Notes on a nanobody against a bacterial S4-domain protein

A single aspartate sits among several arginines at the site studied here, the only acidic side chain in a patch that is otherwise basic, greasy or small. The target is an RNA-binding S4 domain-containing protein from Alphaproteobacteria, and the chain shown may be one domain of it.

Target sequence: MRLDKWLWHARFFKTRSLATRYIEKSRCRIDGRVVDKAHATVAPGMVLTFALGPKVRVVRVVALGERRGPAPEARSLYEEIEPR

The aspartate is D31. Around it lie the arginines R29, R33, R60 and R84, the small G32 and G45, and a greasy group that includes V47, V56, V58, I81 and P83. A binder therefore meets positive charge, one negative charge and exposed hydrophobic surface side by side.

The binder is a nanobody, numbered sequentially along the chain shown.

Starting design: EVQLVESGGGLVQAGGSLRLSCAASGSISNIIVMGWYRQAPGKQRVVVASIFSDGGTEYSNSVKGRFTISRDNAKNTVYLQMNSLKPEDTAVYYCWLLKRGSPAYWGQGTQVTVSS

Structure prediction before any mutation:
Amino acid sequence: MRLDKWLWHARFFKTRSLATRYIEKSRCRIDGRVVDKAHATVAPGMVLTFALGPKVRVVRVVALGERRGPAPEARSLYEEIEPR
Amino acid sequence: EVQLVESGGGLVQAGGSLRLSCAASGSISNIIVMGWYRQAPGKQRVVVASIFSDGGTEYSNSVKGRFTISRDNAKNTVYLQMNSLKPEDTAVYYCWLLKRGSPAYWGQGTQVTVSS
Repeated sequence: MRLDKWLWHARFFKTRSLATRYIEKSRCRIDGRVVDKAHATVAPGMVLTFALGPKVRVVRVVALGERRGPAPEARSLYEEIEPR
Repeated sequence: EVQLVESGGGLVQAGGSLRLSCAASGSISNIIVMGWYRQAPGKQRVVVASIFSDGGTEYSNSVKGRFTISRDNAKNTVYLQMNSLKPEDTAVYYCWLLKRGSPAYWGQGTQVTVSS
């Protein structure tokens, strides 16, 4: 699945256009490597790193999702890597 | 499995410097990110600095400009150079590592105490 589509499915961005703009600023990583192409491939098990707000988020892709669903469905598409 | 060993913590006066080390061993291929979290007394563990597989770095706003993360790939060791230390930096510092296909690994922690 395209990175911009997945970020939109997971509700990190209100629109795909916003996701595309963000990715093109080289502010997103897949598996620790910077990506600047919105069509970069996302698959389950990959780790995404990006800044939304005041901190860097590190998430593992759990599922790609069939649609941009409501917030609980969107949160099921990833696992946030956070300290315990 | 991965083992992480921190060292370099201690007591230091405000304005001083410390350098933390974290040596990684075991199954250490496919490292995505390594870094440091800290936990102050009575507070949650929060991110301090991260270094990614492409060599890029990220810092929390509270330490940006004062702390520097670096990695020695030959030794599989990550360093945190902490300059201009403040009492607010007092915490247990935890090394952590994330690799593809595994949960995050954590060190045992090293105490840093900054006296005024």

In the starting model, CDR2 covers R29 to V34 of the target, CDR3 reaches D31, V47, R60 and I81, and the binder's framework residues Y37, R45 and W106 rest against P83. The structures are computed, and so is every verdict on binding, which comes from a model's judgment of the interface and not from an experiment. Whether any of these designs really binds is unknown. Each candidate below changed two binder residues of the running best, which at the outset is the starting design.

The first candidate carried F52S/D54P, both in CDR2. The pair is predicted to be severely damaging, so the running best was unchanged. F52 had lain against the target's R29, G32 and T49, while D54 formed a salt bridge with R29 and hydrogen bonds to G32 and V34. The variant could not be placed reliably, so its new contacts are unknown. A likely reason is that serine gives up the aromatic surface and proline the charge.

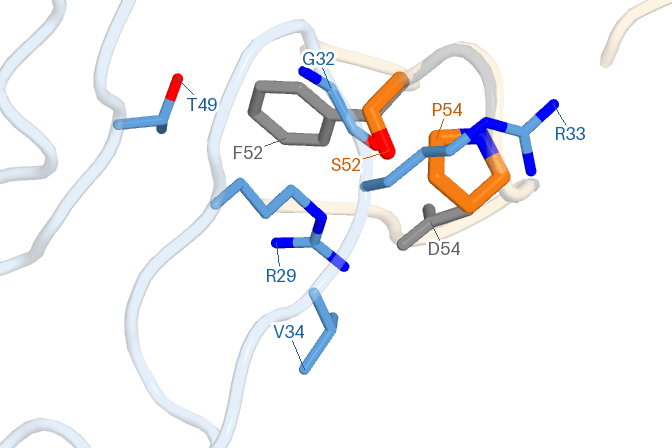
Close-up of F52S and D54P laid onto the earlier design's pose, with old side chains in gray, new ones in orange and the target's R29, G32, R33, V34 and T49 in blue. The close-ups each come from a single predicted structure, whose polar contacts are dashed; the text goes by what most predictions agree on, which may be fewer bonds.

S53A/D54Q came next, again in CDR2. This edit is predicted to be severely damaging, and the running best stood. The S53 side chain had hydrogen-bonded to the backbone of D31 and G32, next to D54 with its salt bridge to R29. Glutamine is polar but uncharged, so the loss of that ionic pair probably mattered; the model gave no dependable placement to check this against.

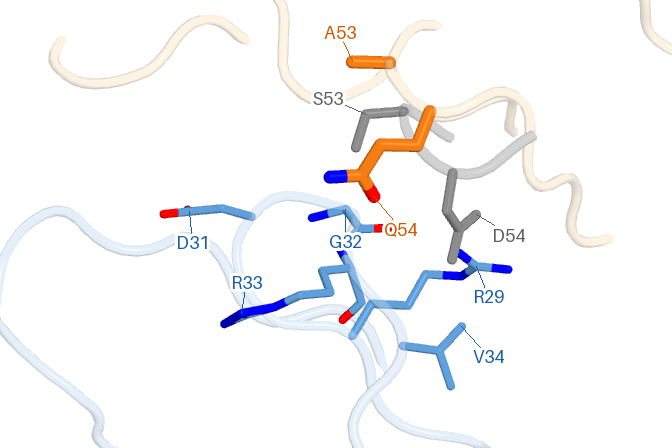
Close-up of S53A and D54Q with the target's R29, D31, G32, R33 and V34.

The next candidate, R100Y/G101Y, changed two neighbors in CDR3. It is predicted to be severely damaging and was not carried forward. R100 had made a salt bridge with D31, the site's one acid, and G101 sat loosely near R60. Tyrosine has no positive charge to offer D31, which may explain much of the loss, though the two edits were not separated.

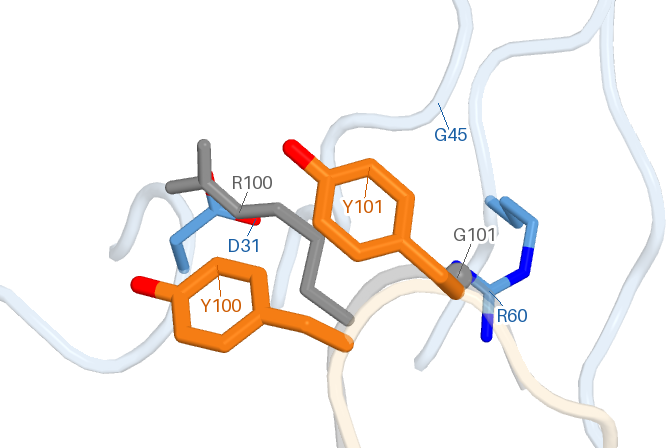
Close-up of R100Y and G101Y with the target's D31, G45 and R60.

D54Y/S102T paired a CDR2 edit with one in CDR3. The combination is predicted to be damaging, plainly though not as heavily as those before it, and the running best held. D54 again lost its acid beside R29. S102 had hydrogen-bonded to R60 through its backbone, a contact that does not depend directly on the side chain, so the missing charge at 54 is the more natural suspect.

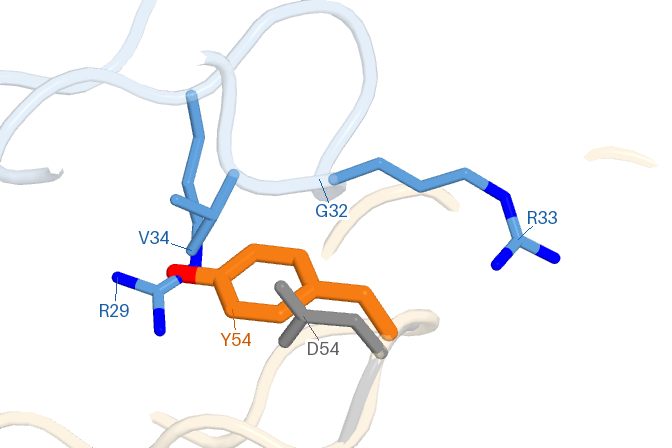
Close-up of D54Y laid onto the earlier design's pose, with the target's R29, G32, R33 and V34.

E58V/P103I followed, in CDR2 and CDR3. It too is predicted to be plainly damaging, and it was set aside. E58 had formed a salt bridge with R29 while also lying against V56; P103 only skirted R60. Valine could still suit V56 but cannot pair with an arginine, which is a plausible cause.

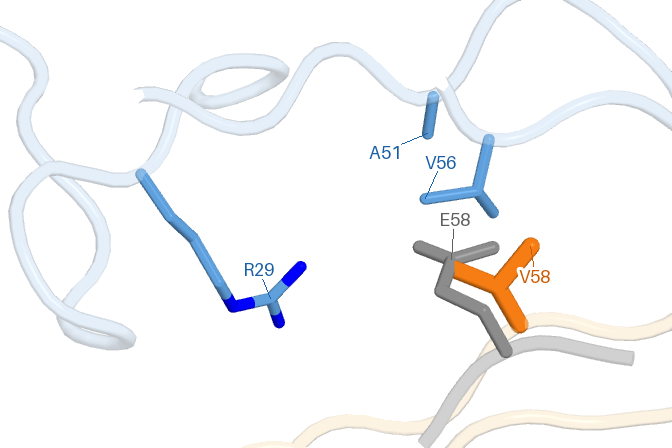
Close-up of E58V with the target's R29, A51 and V56.

In V33I/G101D, a CDR1 residue grew slightly and a CDR3 glycine became an acid. The edit is predicted to be advantageous, and it became the running best. V33 had no steady contact with the target, whereas I33 rests against V58, greasy on greasy. D101 stayed only loosely near G45 and R60, where its negative charge may help. The pair was tested together, so neither edit can claim the gain.

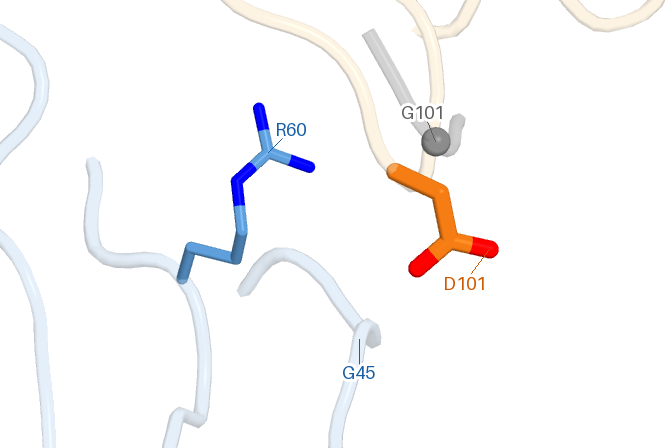
Close-up of G101D with the target's G45 and R60.

I32A/A104P was then made on that design, in CDR1 and CDR3. This pair is predicted to be advantageous and was carried forward. A32 kept the contacts of I32 with D31 and V47 despite its smaller size, and P104, like the alanine before it, sat just within reach of I81. Elsewhere, S53 gained a backbone-to-backbone hydrogen bond with G32, and R100 settled against D31 while leaving G45. These shifts do not clearly explain the improvement.

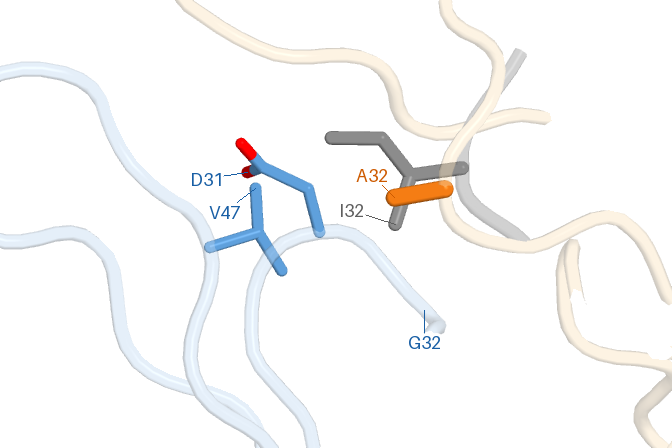
Close-up of I32A with the target's D31, G32 and V47.

G56R/K99L changed one residue in CDR2 and one in CDR3. It is predicted to be severely damaging, so the running best remained. G56 had been a slight neighbor of R29, and K99 hydrogen-bonded to R60 through its backbone. A new arginine near R29 sets like charge against like, a probable source of trouble, although K99L may have contributed.

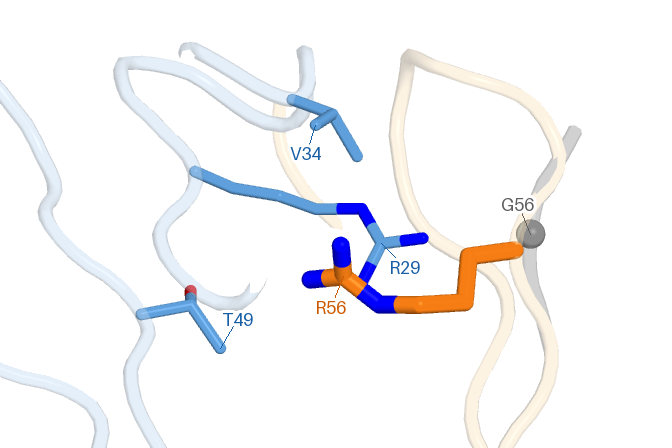
Close-up of G56R laid onto the earlier design's pose, with the target's R29, V34 and T49.

S53Y/D54N returned to CDR2. The prediction is again severely damaging, and the edit was dropped. S53 had fitted closely against G32, with hydrogen bonds there and to D31, and D54 held its salt bridge with R29. Asparagine is nearly the size of aspartate but uncharged, while tyrosine is far bulkier than serine; either change could be at fault.

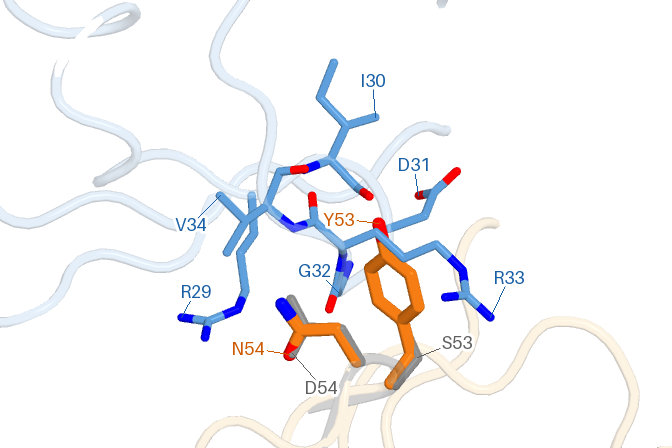
Close-up of S53Y and D54N laid onto the earlier design's pose, with the target's R29, I30, D31, G32, R33 and V34.

F52Q/S102D joined CDR2 and CDR3 once more. The candidate is predicted to be severely damaging and left the running best as it was. F52 had covered R29, G32 and T49, and S102 had its backbone hydrogen bond to R60. Glutamine lacks an aromatic ring, the likelier weakness, since an acid near R60 is not an obvious clash of charge.

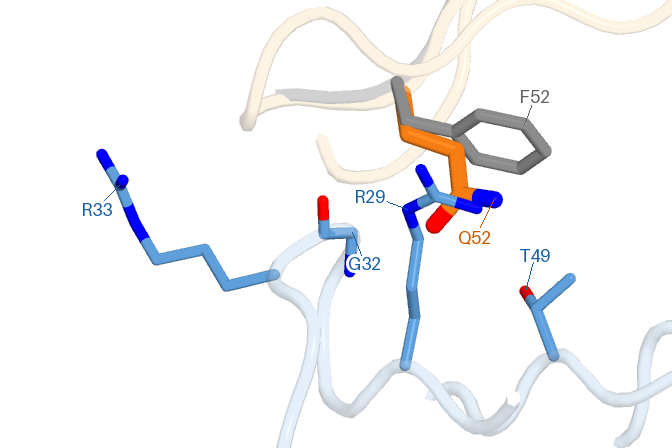
Close-up of F52Q laid onto the earlier design's pose, with the target's R29, G32, R33 and T49.

D54K/L98K put a lysine in CDR2 and another in CDR3. It is predicted to be severely damaging and was not kept. D54 had faced R29 and R33, and L98 had rested on V47 and I81. Lysine at 54 would bring positive charge to arginines, and lysine at 98 would bring charge to a greasy patch; both are poor matches on simple chemistry.

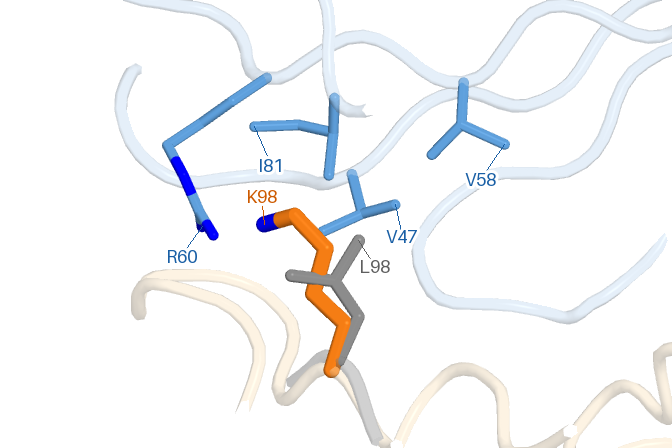
Close-up of L98K laid onto the earlier design's pose, with the target's V47, V58, R60 and I81.

F52E/S53Y was another CDR2 pair. It is predicted to be severely damaging, and the running best survived it. F52 lost its ring and S53 its small size beside G32. A glutamate might have been expected to attract R29, but any such benefit evidently did not make up for what the pair removed.

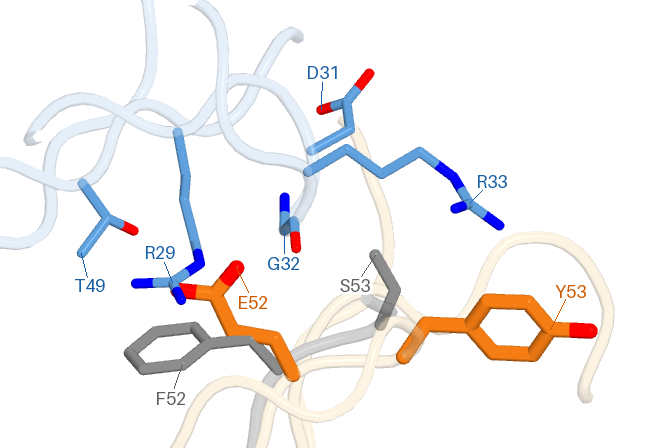
Close-up of F52E and S53Y laid onto the earlier design's pose, with the target's R29, D31, G32 and R33 and T49.

S53A/S102E came next, in CDR2 and CDR3. It is predicted to be advantageous and became the running best. A53 gave up the serine side chain's hydrogen bonds but kept the backbone one with G32, and it now lies against G32 and R33. E102 kept its backbone hydrogen bond to R60, and its acid may also favor that arginine. The credit stays shared. Because S53A is accepted here, D54Q looks the likelier culprit in their earlier pairing, though the background had changed.

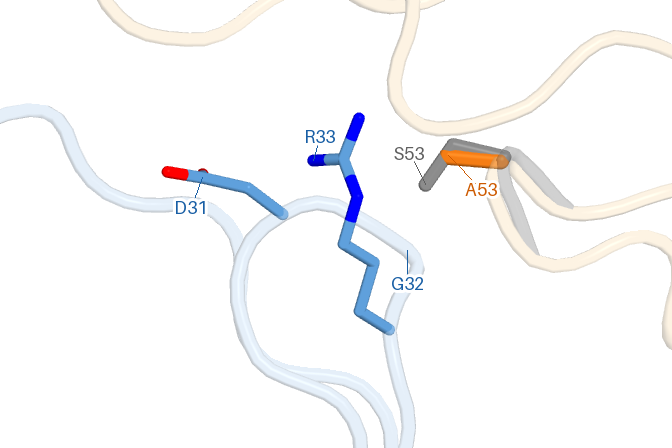
Close-up of S53A with the target's D31, G32 and R33.

A32T/F52L touched CDR1 and CDR2. This edit is predicted to be severely damaging, and it was discarded. A32 had sat against D31 and V47, and F52 against R29, G32 and T49. Leucine is greasy but not aromatic, which suggests that hydrophobicity alone may not suffice at 52; threonine's part is unresolved.

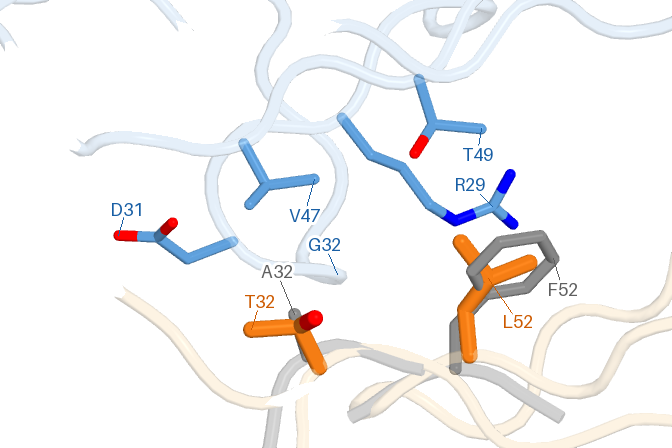
Close-up of A32T and F52L with the target's R29, D31, G32, V47 and T49.

I33R/P104V altered CDR1 and CDR3. It is predicted to be severely damaging, so the running best stayed. I33 had rested on V58, and P104 had only grazed I81. Arginine places a charge against a greasy valine, a sufficient reason on its own, though the loss of proline was not tested separately.

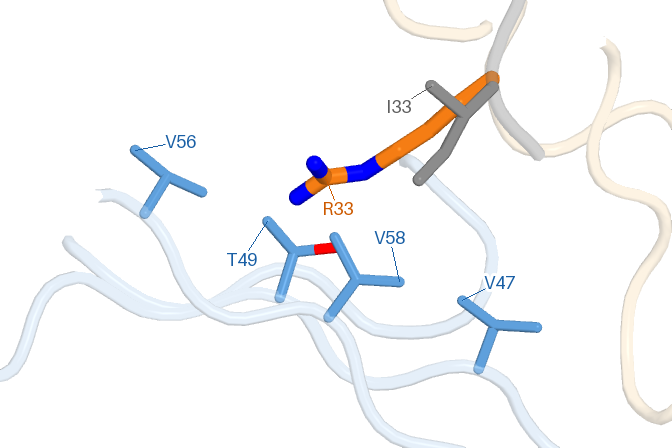
Close-up of I33R laid onto the earlier design's pose, with the target's V47, T49, V56 and V58.

F52Y/L98A paired CDR2 with CDR3. The verdict is severely damaging, by prediction, and the running best was retained. Y52 kept all of F52's contacts with R29, G32 and T49. A98 kept only a faint touch on I81 and lost V47, while E58 left V56 and the backbone hydrogen bonds of K99 and E102 to R60 disappeared. The smaller side chain at 98 is the stronger suspect, but not a proven one.

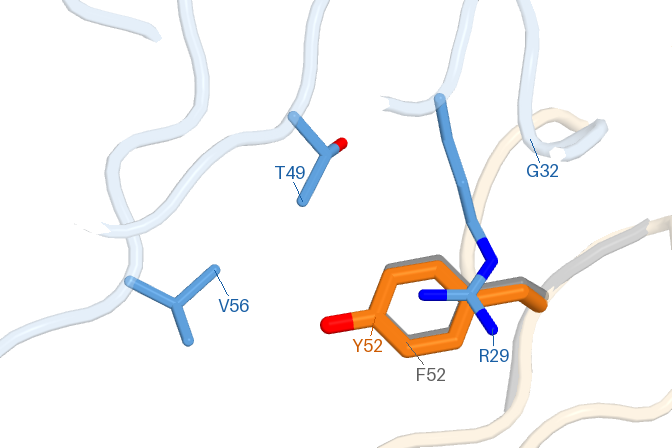
Close-up of F52Y with the target's R29, G32, T49 and V56.

The overall best is therefore the design carrying I32A, V33I, S53A, G101D, S102E and A104P. It is predicted to be far better than the starting design, with moderate confidence in its modelled interface.

Final design: EVQLVESGGGLVQAGGSLRLSCAASGSISNIAIMGWYRQAPGKQRVVVASIFADGGTEYSNSVKGRFTISRDNAKNTVYLQMNSLKPEDTAVYYCWLLKRDEPPYWGQGTQVTVSS

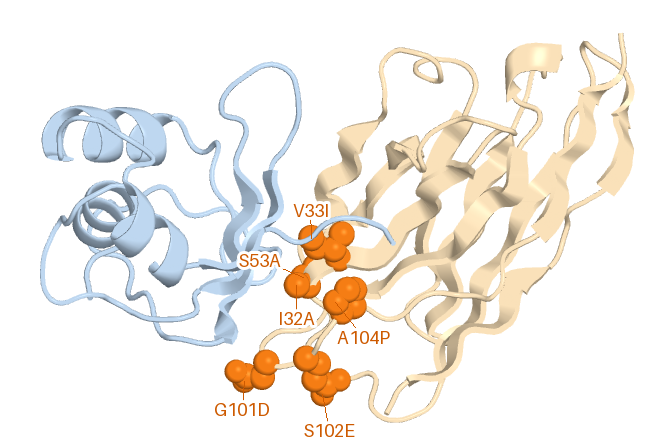
The whole final complex, with the target in pale blue, the binder in pale orange and the side chains that differ from the start as orange spheres.

What, then, does this target want from a binder? The predictions favor an acid at 54, facing R29 and R33: proline, glutamine, tyrosine, asparagine and lysine all failed there, though always beside a second edit. They favor phenylalanine at 52, against R29, G32 and T49; no replacement succeeded, but tyrosine kept the contacts and may have suffered from its partner. Position 53, next to G32, appears to want a small residue, with alanine accepted and tyrosine failing twice. In CDR3, a positive charge at 100 suits D31, and a greasy leucine at 98 suits V47 and I81. Isoleucine at 33 suits V58, and small alanine serves at 32. Acids at 101 and 102 belong to improved designs near R60, yet aspartate at 102 failed alongside F52Q, so that preference is tentative. Keeping E58 is also favored. What to avoid is added positive charge near R29, charge against the valines and I81, and bulk against G32. Y37 and W106, resting on P83, were never varied, so their importance remains open.